Two protein chains are given: a target, a GIY-YIG nuclease family protein from a Dehalococcoidia bacterium, and a 67-residue minibinder designed against it.

Target sequence: MANVRGTYALLLILEKETAITVGKLANCSFPPGHYLYVGSALGGLPSRLRRHLRGGKRLHWHIDYLRQEAKVVEVWYLVSDERVECRWYQAAAAMPQAQVLLTGFGSTGCGCHSHLLYFASTPTFEAFRRQLGEKGLDLRKMSPGGQRSWPRPEQTA
Starting binder sequence: QSPEEYYELAQKLVTASPEAQRLFNEFSARERARVRAAGGVPDVLEINKRAAKRFLREYRRRLRRRQ

GIY-YIG domains are best known as DNA-cutting modules. The site used here is built from several pieces of the target: strand residues Ala19, Asn27, Cys28, Ser29, Phe30 and Tyr118; helix residues Tyr89, Gln90 and Ala93; and loop residues Glu17, Pro31, His113 and the run from Ala98 to Thr103. Much of it is greasy or neutral, with exposed backbone that can take hydrogen bonds.

The binder has three helices. In the starting design, helix 1 lies near target residues Ala93, Gln99 and Val100. Helix 2 runs past Thr103, His113 and Asn27. The loop after it reaches Cys28 and Ser29, and helix 3 covers Phe30, Pro31 and Leu101.

Every structure and every outcome below is computed, not measured: binding is judged from modelled complexes and how favorable their interfaces look. Each mutant is built on the running best, the design that has fared best so far, and replaces it only if it is predicted to bind better.

Gln21 sits on the binder's helix 2. Claim: the Q21N mutant and the running best bind the target about equally. True or false?

Result: True, about equally, by prediction; the running best stays. Gln21 touches the target's Thr103 and His113 and hydrogen-bonds to the backbone of His113. Asn21 keeps both contacts but loses the hydrogen bond, and the binder's Val41 loses its contact with Cys28. Asparagine carries the same amide on a shorter side chain, which probably explains why the change is mild.

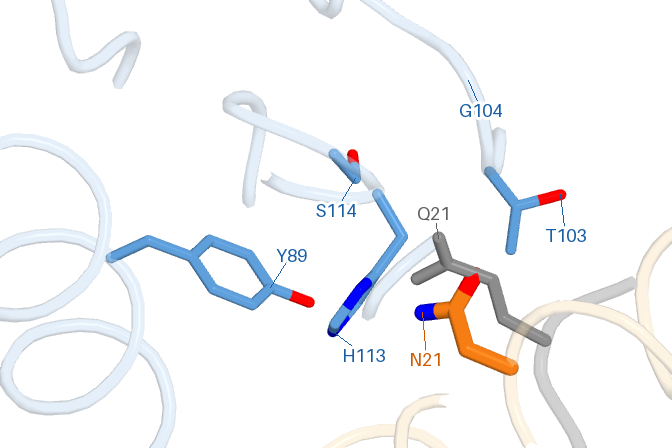
Close-up of Q21N, with the old side chain in gray, the new one in orange and target residues Tyr89, Thr103, Gly104, His113 and Ser114 in blue. Only one of the repeated predictions is pictured each time, with dashes for its possible hydrogen bonds; the discussion ignores those that don't recur across predictions.

Asn25 is also on helix 2. Might the N25P mutant be expected to bind the target more poorly?

Result: Yes, poorer binding is predicted, and the mutation is dropped. Asn25 hydrogen-bonds to the target's Thr103 and rests against it. With Pro25, the model no longer places this residue reliably. Proline tends to disrupt a helix and has no polar side chain to replace the lost one, so either effect could contribute.

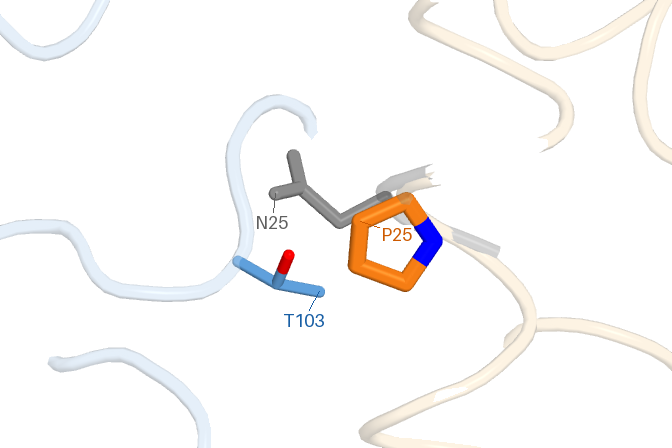
Close-up of N25P, with target residue Thr103.

Two mutations now come together: Q21W on helix 2 and V44P at the start of helix 3. Any binding benefit from the pair?

Result: None. It's a large predicted liability, and the running best is unchanged. Gln21 has the contacts described above. Val44 lies against the target's Cys28, Phe30 and Leu101, and its backbone pairs with that of Ser29. Neither new residue is placed with confidence. Proline lacks the backbone N–H that other residues offer, and tryptophan is far bulkier than glutamine, so both are suspects; this mutant cannot separate them.

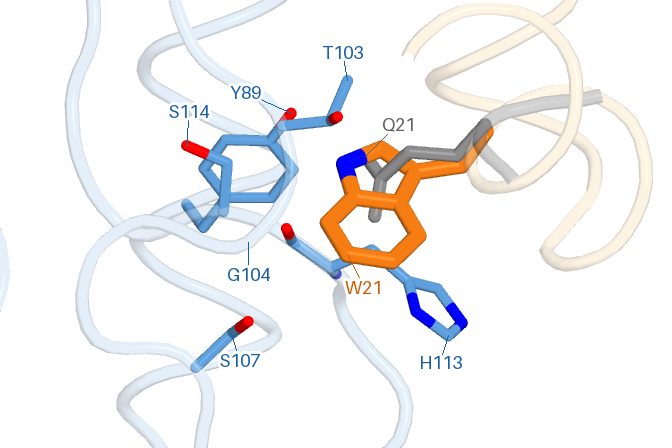
Close-up of Q21W, the mutant laid onto the earlier design's pose, with target residues Tyr89, Thr103, Gly104, Ser107, His113 and Ser114.

Leu45 follows on helix 3. Claim: the L45S mutant and the running best bind the target about equally. True or false?

Result: False; the mutant is predicted to bind far worse, and Leu45 stays. Leu45 packs against the target's Pro31 and Leu101, a greasy side chain on greasy neighbors. Ser45 is small and polar, and the model finds no dependable position for it. Loss of hydrophobic contact is the likely reason.

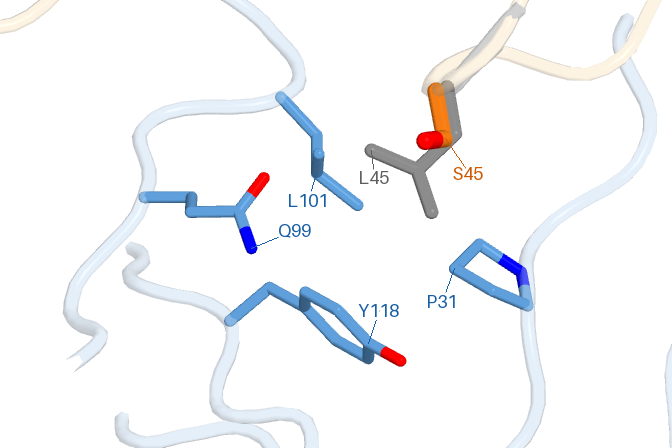
Close-up of L45S, the mutant laid onto the earlier design's pose, with target residues Pro31, Gln99, Leu101 and Tyr118.

Arg36 is farther along helix 2. Might the R36H mutant be expected to bind the target more poorly?

Result: No; it is predicted to bind better, and His36 joins the running best. Arg36 hydrogen-bonds through its side chain to the backbone of the target's Asn27 and also packs on that residue. His36 does both as well. The listed contacts are the same before and after, so they don't explain the gain.

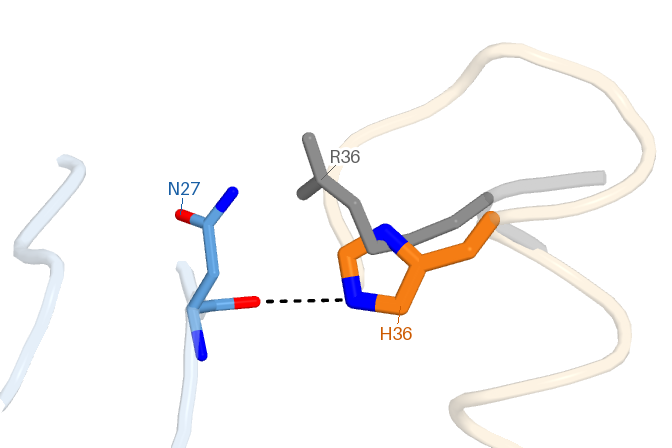
Close-up of R36H, with target residue Asn27.

Asn48 is on helix 3. Any binding benefit from N48H?

Result: None. It's a large liability in the prediction, and Asn48 is kept. Its side chain hydrogen-bonds to the backbone of the target's Leu101. His48 can also form hydrogen bonds, but the model does not settle on a pose for it. The larger ring may fit poorly where the compact amide sat.

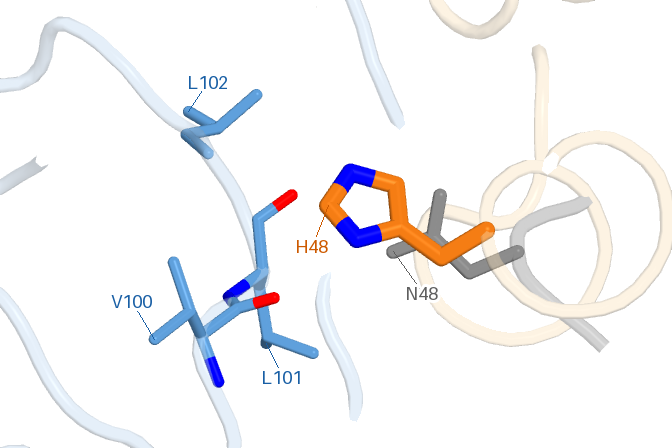
Close-up of N48H, with target residues Val100, Leu101 and Leu102.

The next mutant pairs T15W on helix 1 with Q21L on helix 2. Claim: it and the running best bind the target about equally. True or false?

Result: False; the mutant is predicted to bind worse, and neither mutation is kept. Thr15 touches the target's Ala93, and its backbone hydrogen-bonds to Gln90. Trp15 spreads over Tyr89, Gln90, Ala93 and His113, but that backbone bond is gone. Leu21 still touches Thr103 and His113 yet cannot make glutamine's hydrogen bond. On helix 1, Tyr7 loses its hydrogen bond to Gln99, and Gln11 its contact there. More surface contact has perhaps been bought with lost polar bonds, though the two mutations can't be told apart.

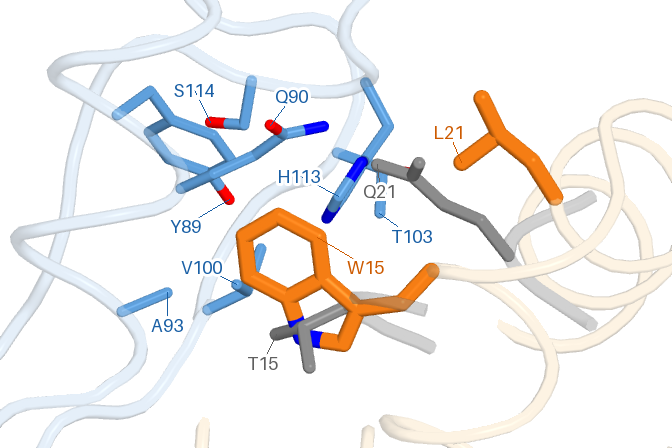
Close-up of T15W and Q21L, with target residues Tyr89, Gln90, Ala93, Val100, Thr103, His113 and Ser114.

Now N25F on helix 2 is combined with V41I in the loop before helix 3. Might this mutant be expected to bind the target more poorly?

Result: No; better binding is predicted, and both mutations are carried forward. Asn25 gives up its hydrogen bond to the target's Thr103; Phe25 packs on Thr103 and on the target's Leu25 instead. Ile41 touches Cys28, just as Val41 did. The extra greasy surface may help, but the pair shares the credit.

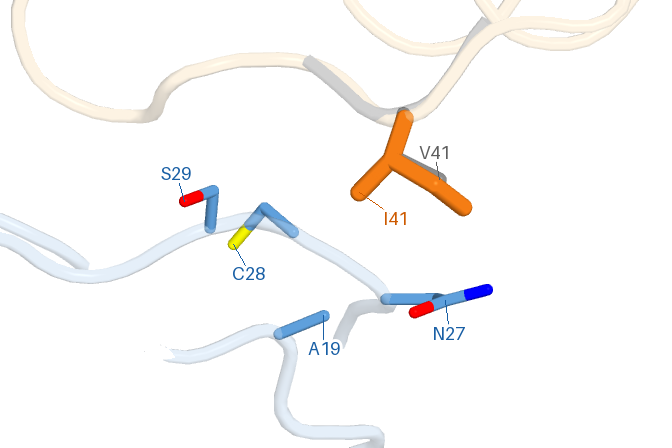
Close-up of V41I, with target residues Ala19, Asn27, Cys28 and Ser29.

F25I on helix 2 comes with P42L in the loop. Any binding benefit from the two?

Result: None. The pair is a large predicted liability, so Phe25 and Pro42 remain. Phe25 has the contacts just described; Pro42 packs on the target's Cys28 and shares a backbone-to-backbone hydrogen bond with Ser29. Neither replacement is placed confidently. Isoleucine lacks the aromatic ring, and leucine lacks proline's rigidity, so either could be at fault.

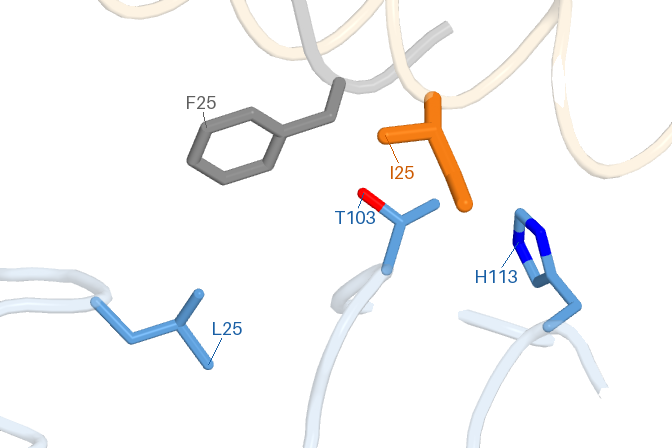
Close-up of F25I, with target residues Leu25, Thr103 and His113.

N48H returns, this time in a background with His36, Phe25 and Ile41. Claim: the mutant and the running best bind the target about equally. True or false?

Result: False; the mutant is again predicted to bind far worse, and Asn48 stays. Asn48 still holds the backbone of the target's Leu101, and His48 again has no trustworthy pose. The new surroundings do not rescue it, which is consistent with a poor fit for the larger ring.

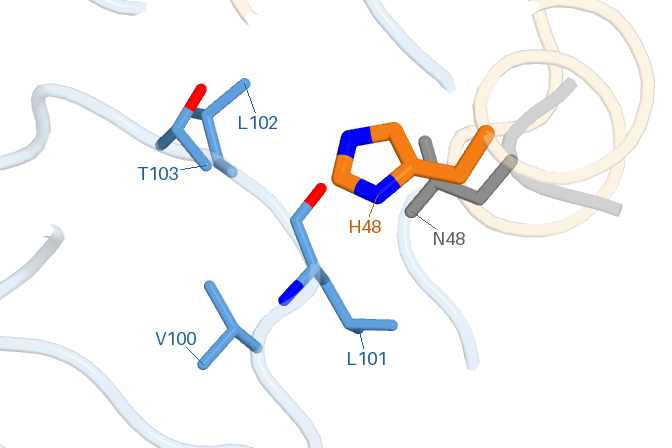
Close-up of N48H in the updated background, with target residues Val100, Leu101, Leu102 and Thr103.

Asp43 is in the loop before helix 3. Might the D43K mutant be expected to bind the target more poorly?

Result: No; it is predicted to bind better, and Lys43 joins the running best. Asp43 sits close to the target's Glu17, negative beside negative. Lys43 packs on Glu17 and Ser29, so swapping a like charge for an opposite one is the likely reason. Contacts shift elsewhere too: Gln21 gains a hydrogen bond to Thr103, and Phe25 trades Leu25 for Val100, while Thr15 loses its backbone bond to Gln90 and Arg32 its contact with Cys28.

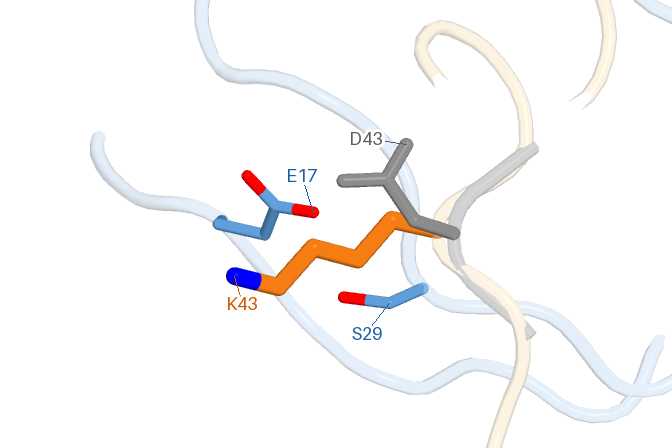
Close-up of D43K, with target residues Glu17 and Ser29.

Pro42 is next door in the same loop. Any binding benefit from P42Y?

Result: None. It's a large liability by prediction, and Pro42 stays. In the running best, its contribution is the backbone-to-backbone hydrogen bond with the target's Ser29. Tyr42 has no reliable pose. Proline's stiffness may help hold the loop in shape, something a bulky, more flexible tyrosine would not do.

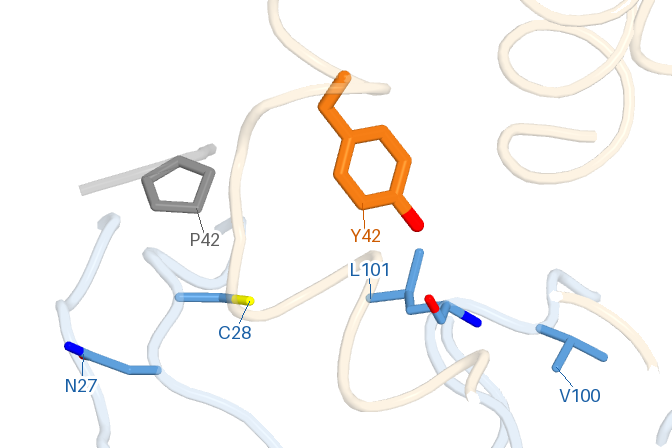
Close-up of P42Y, the mutant laid onto the earlier design's pose, with target residues Asn27, Cys28, Val100 and Leu101.

Q11M on helix 1 is joined with N48H on helix 3. Claim: this mutant and the running best bind the target about equally. True or false?

Result: False; far worse binding is predicted, and neither mutation is kept. Gln11 packs on the target's Gln99 and Val100 and hydrogen-bonds to the backbone of Val100; Met11 makes no lasting contact. His48 is placed this time, and it both keeps the bond to Leu101's backbone and packs on Leu101. Its earlier failures therefore can't be put down simply to losing that bond. Val14 also loses Val100, Phe25 loses Leu101, and Gln21 its bond to Thr103. Methionine cannot replace glutamine's polar bond, but the shares of blame stay unknown.

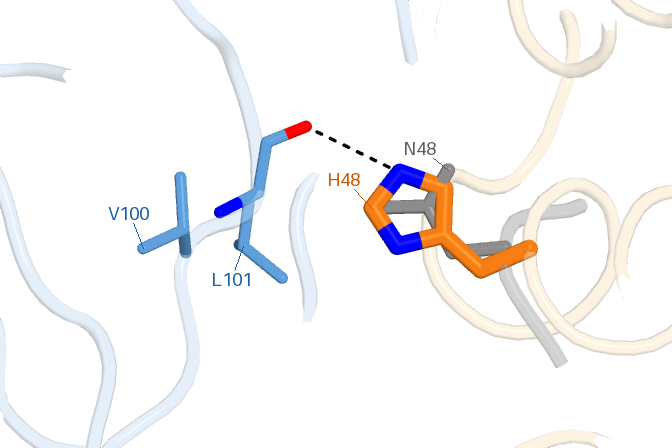
Close-up of N48H, from the mutant that also carries Q11M, with target residues Val100 and Leu101.

Val44 opens helix 3. Might the V44Y mutant be expected to bind the target more poorly?

Result: No; predicted binding is similar, and the running best keeps Val44. Both residues pack on the target's Cys28, Phe30, Leu101 and Leu102, and both keep the backbone pairing with Ser29. Ile41 gains Asn27 and Leu45 gains Tyr118, while Gln21 loses its bond to Thr103. Tyrosine is larger but still has an aromatic face to offer this greasy patch, which may be why it is tolerated.

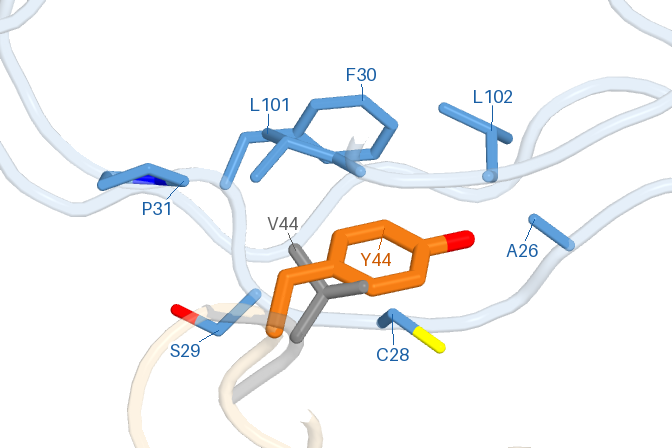
Close-up of V44Y, with target residues Ala26, Cys28, Ser29, Phe30, Pro31, Leu101 and Leu102.

Phe25 is tested alone on helix 2. Any binding benefit from F25L?

Result: None. It's a predicted liability, and Phe25 stays. In the running best, Phe25 reaches the target's Val100, Leu101, Leu102 and Thr103; Leu25 keeps only Thr103. Gln21 also loses its bond to Thr103. Leucine is greasy too, so the smaller, non-aromatic side chain is the likely weakness.

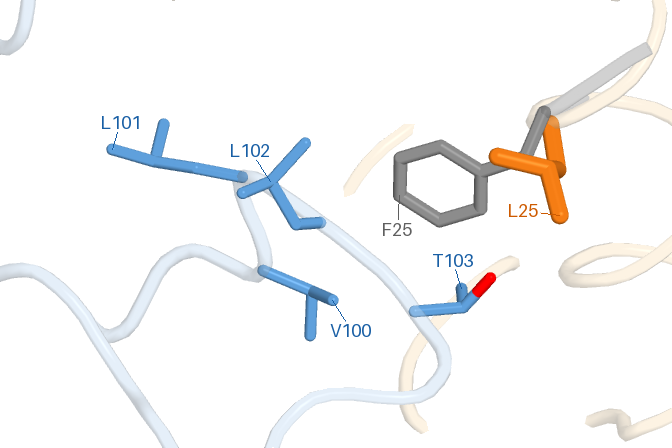
Close-up of F25L, with target residues Val100, Leu101, Leu102 and Thr103.

Tyr7 is near the start of helix 1. Claim: the Y7L mutant and the running best bind the target about equally. True or false?

Result: True, about equally, as predicted; Tyr7 is retained. Tyr7 hydrogen-bonds to the target's Gln99 and packs on it, whereas Leu7 has only a faint contact there. Val44 also loses Phe30. Leucine cannot form the side-chain bond, so that bond seems to contribute little to the prediction.

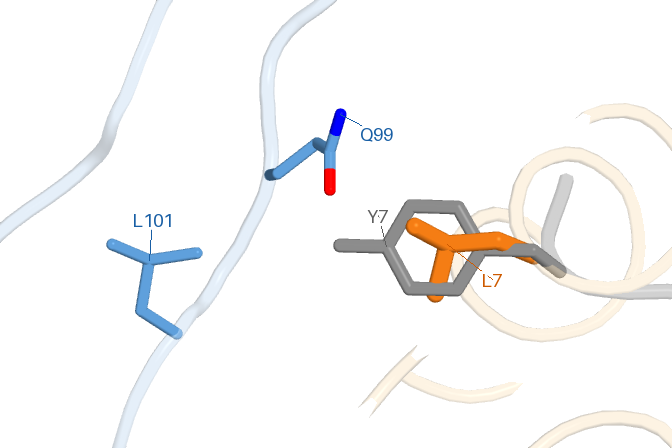
Close-up of Y7L, with target residues Gln99 and Leu101.

F25N on helix 2 is combined with N48E on helix 3. Might this mutant be expected to bind the target more poorly?

Result: Yes, far poorer binding is predicted, and both mutations are rejected. Asn25 keeps only Thr103 of the four target residues Phe25 touches. Glu48 packs on Leu101 but loses the hydrogen bond to its backbone. Arg32 regains Cys28 and Leu45 regains Leu101, but Gln11 loses Gln99, Val14 loses Val100 and Gln21 its bond to Thr103. A smaller polar residue at 25 and a negative charge at 48 both look unfavorable, with no way to divide the effect.

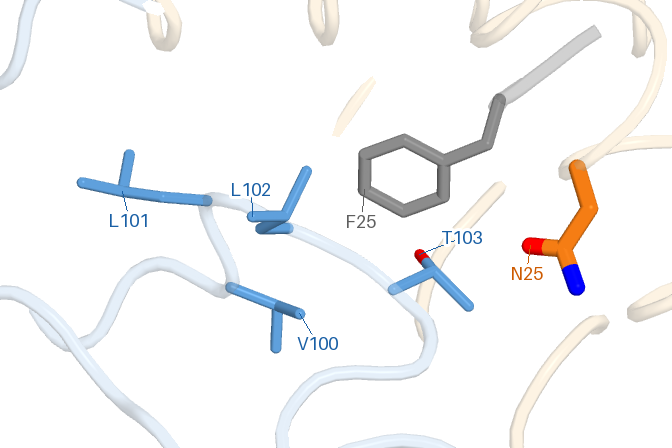
Close-up of F25N, with target residues Val100, Leu101, Leu102 and Thr103.

The best design overall is therefore the running best with N25F, R36H, V41I and D43K. It is predicted to bind far better than the starting design, with a confidently modelled interface.

Final binder sequence: QSPEEYYELAQKLVTASPEAQRLFFEFSARERARVHAAGGIPKVLEINKRAAKRFLREYRRRLRRRQ

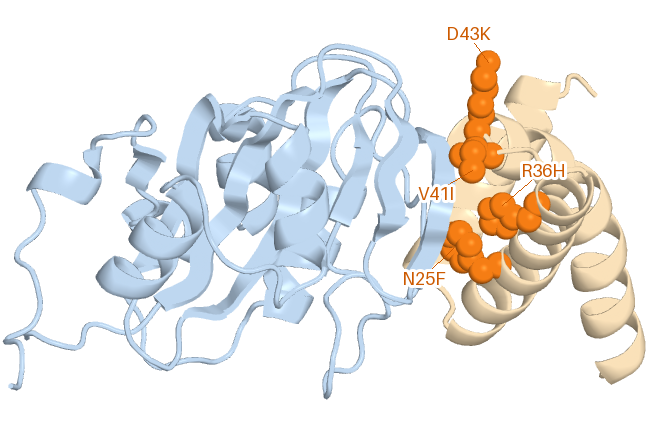
The whole final complex, target in pale blue and binder in pale orange, with the side chains that differ from the start as orange spheres.

What does this target want from a binder? The predictions favor a large aromatic side chain at binder position 25, over Val100 to Thr103: leucine alone is worse there, and isoleucine and asparagine appear only in failing pairs. They favor leucine at 45, against Pro31, and a greasy residue at 44, where valine and tyrosine do equally well.

The loop matters as much. Proline at 42 looks hard to replace, and lysine at 43 suits Glu17 where aspartate does not. Isoleucine at 41 arrives with Phe25, so its own value is unproven.

Among polar positions, asparagine at 48 is the clearest requirement: histidine fails alone in two backgrounds. Histidine at 36 is favored over arginine, for reasons the contacts don't show. Glutamine at 11 probably deserves keeping, though its only test is shared. Position 21 accepts asparagine, and position 7 accepts leucine, so both seem more forgiving.

What the predictions advise against is negative charge near Glu17, proline within helix 2, a small polar residue at 45, and trading polar bonds for sheer bulk without checking what else shifts.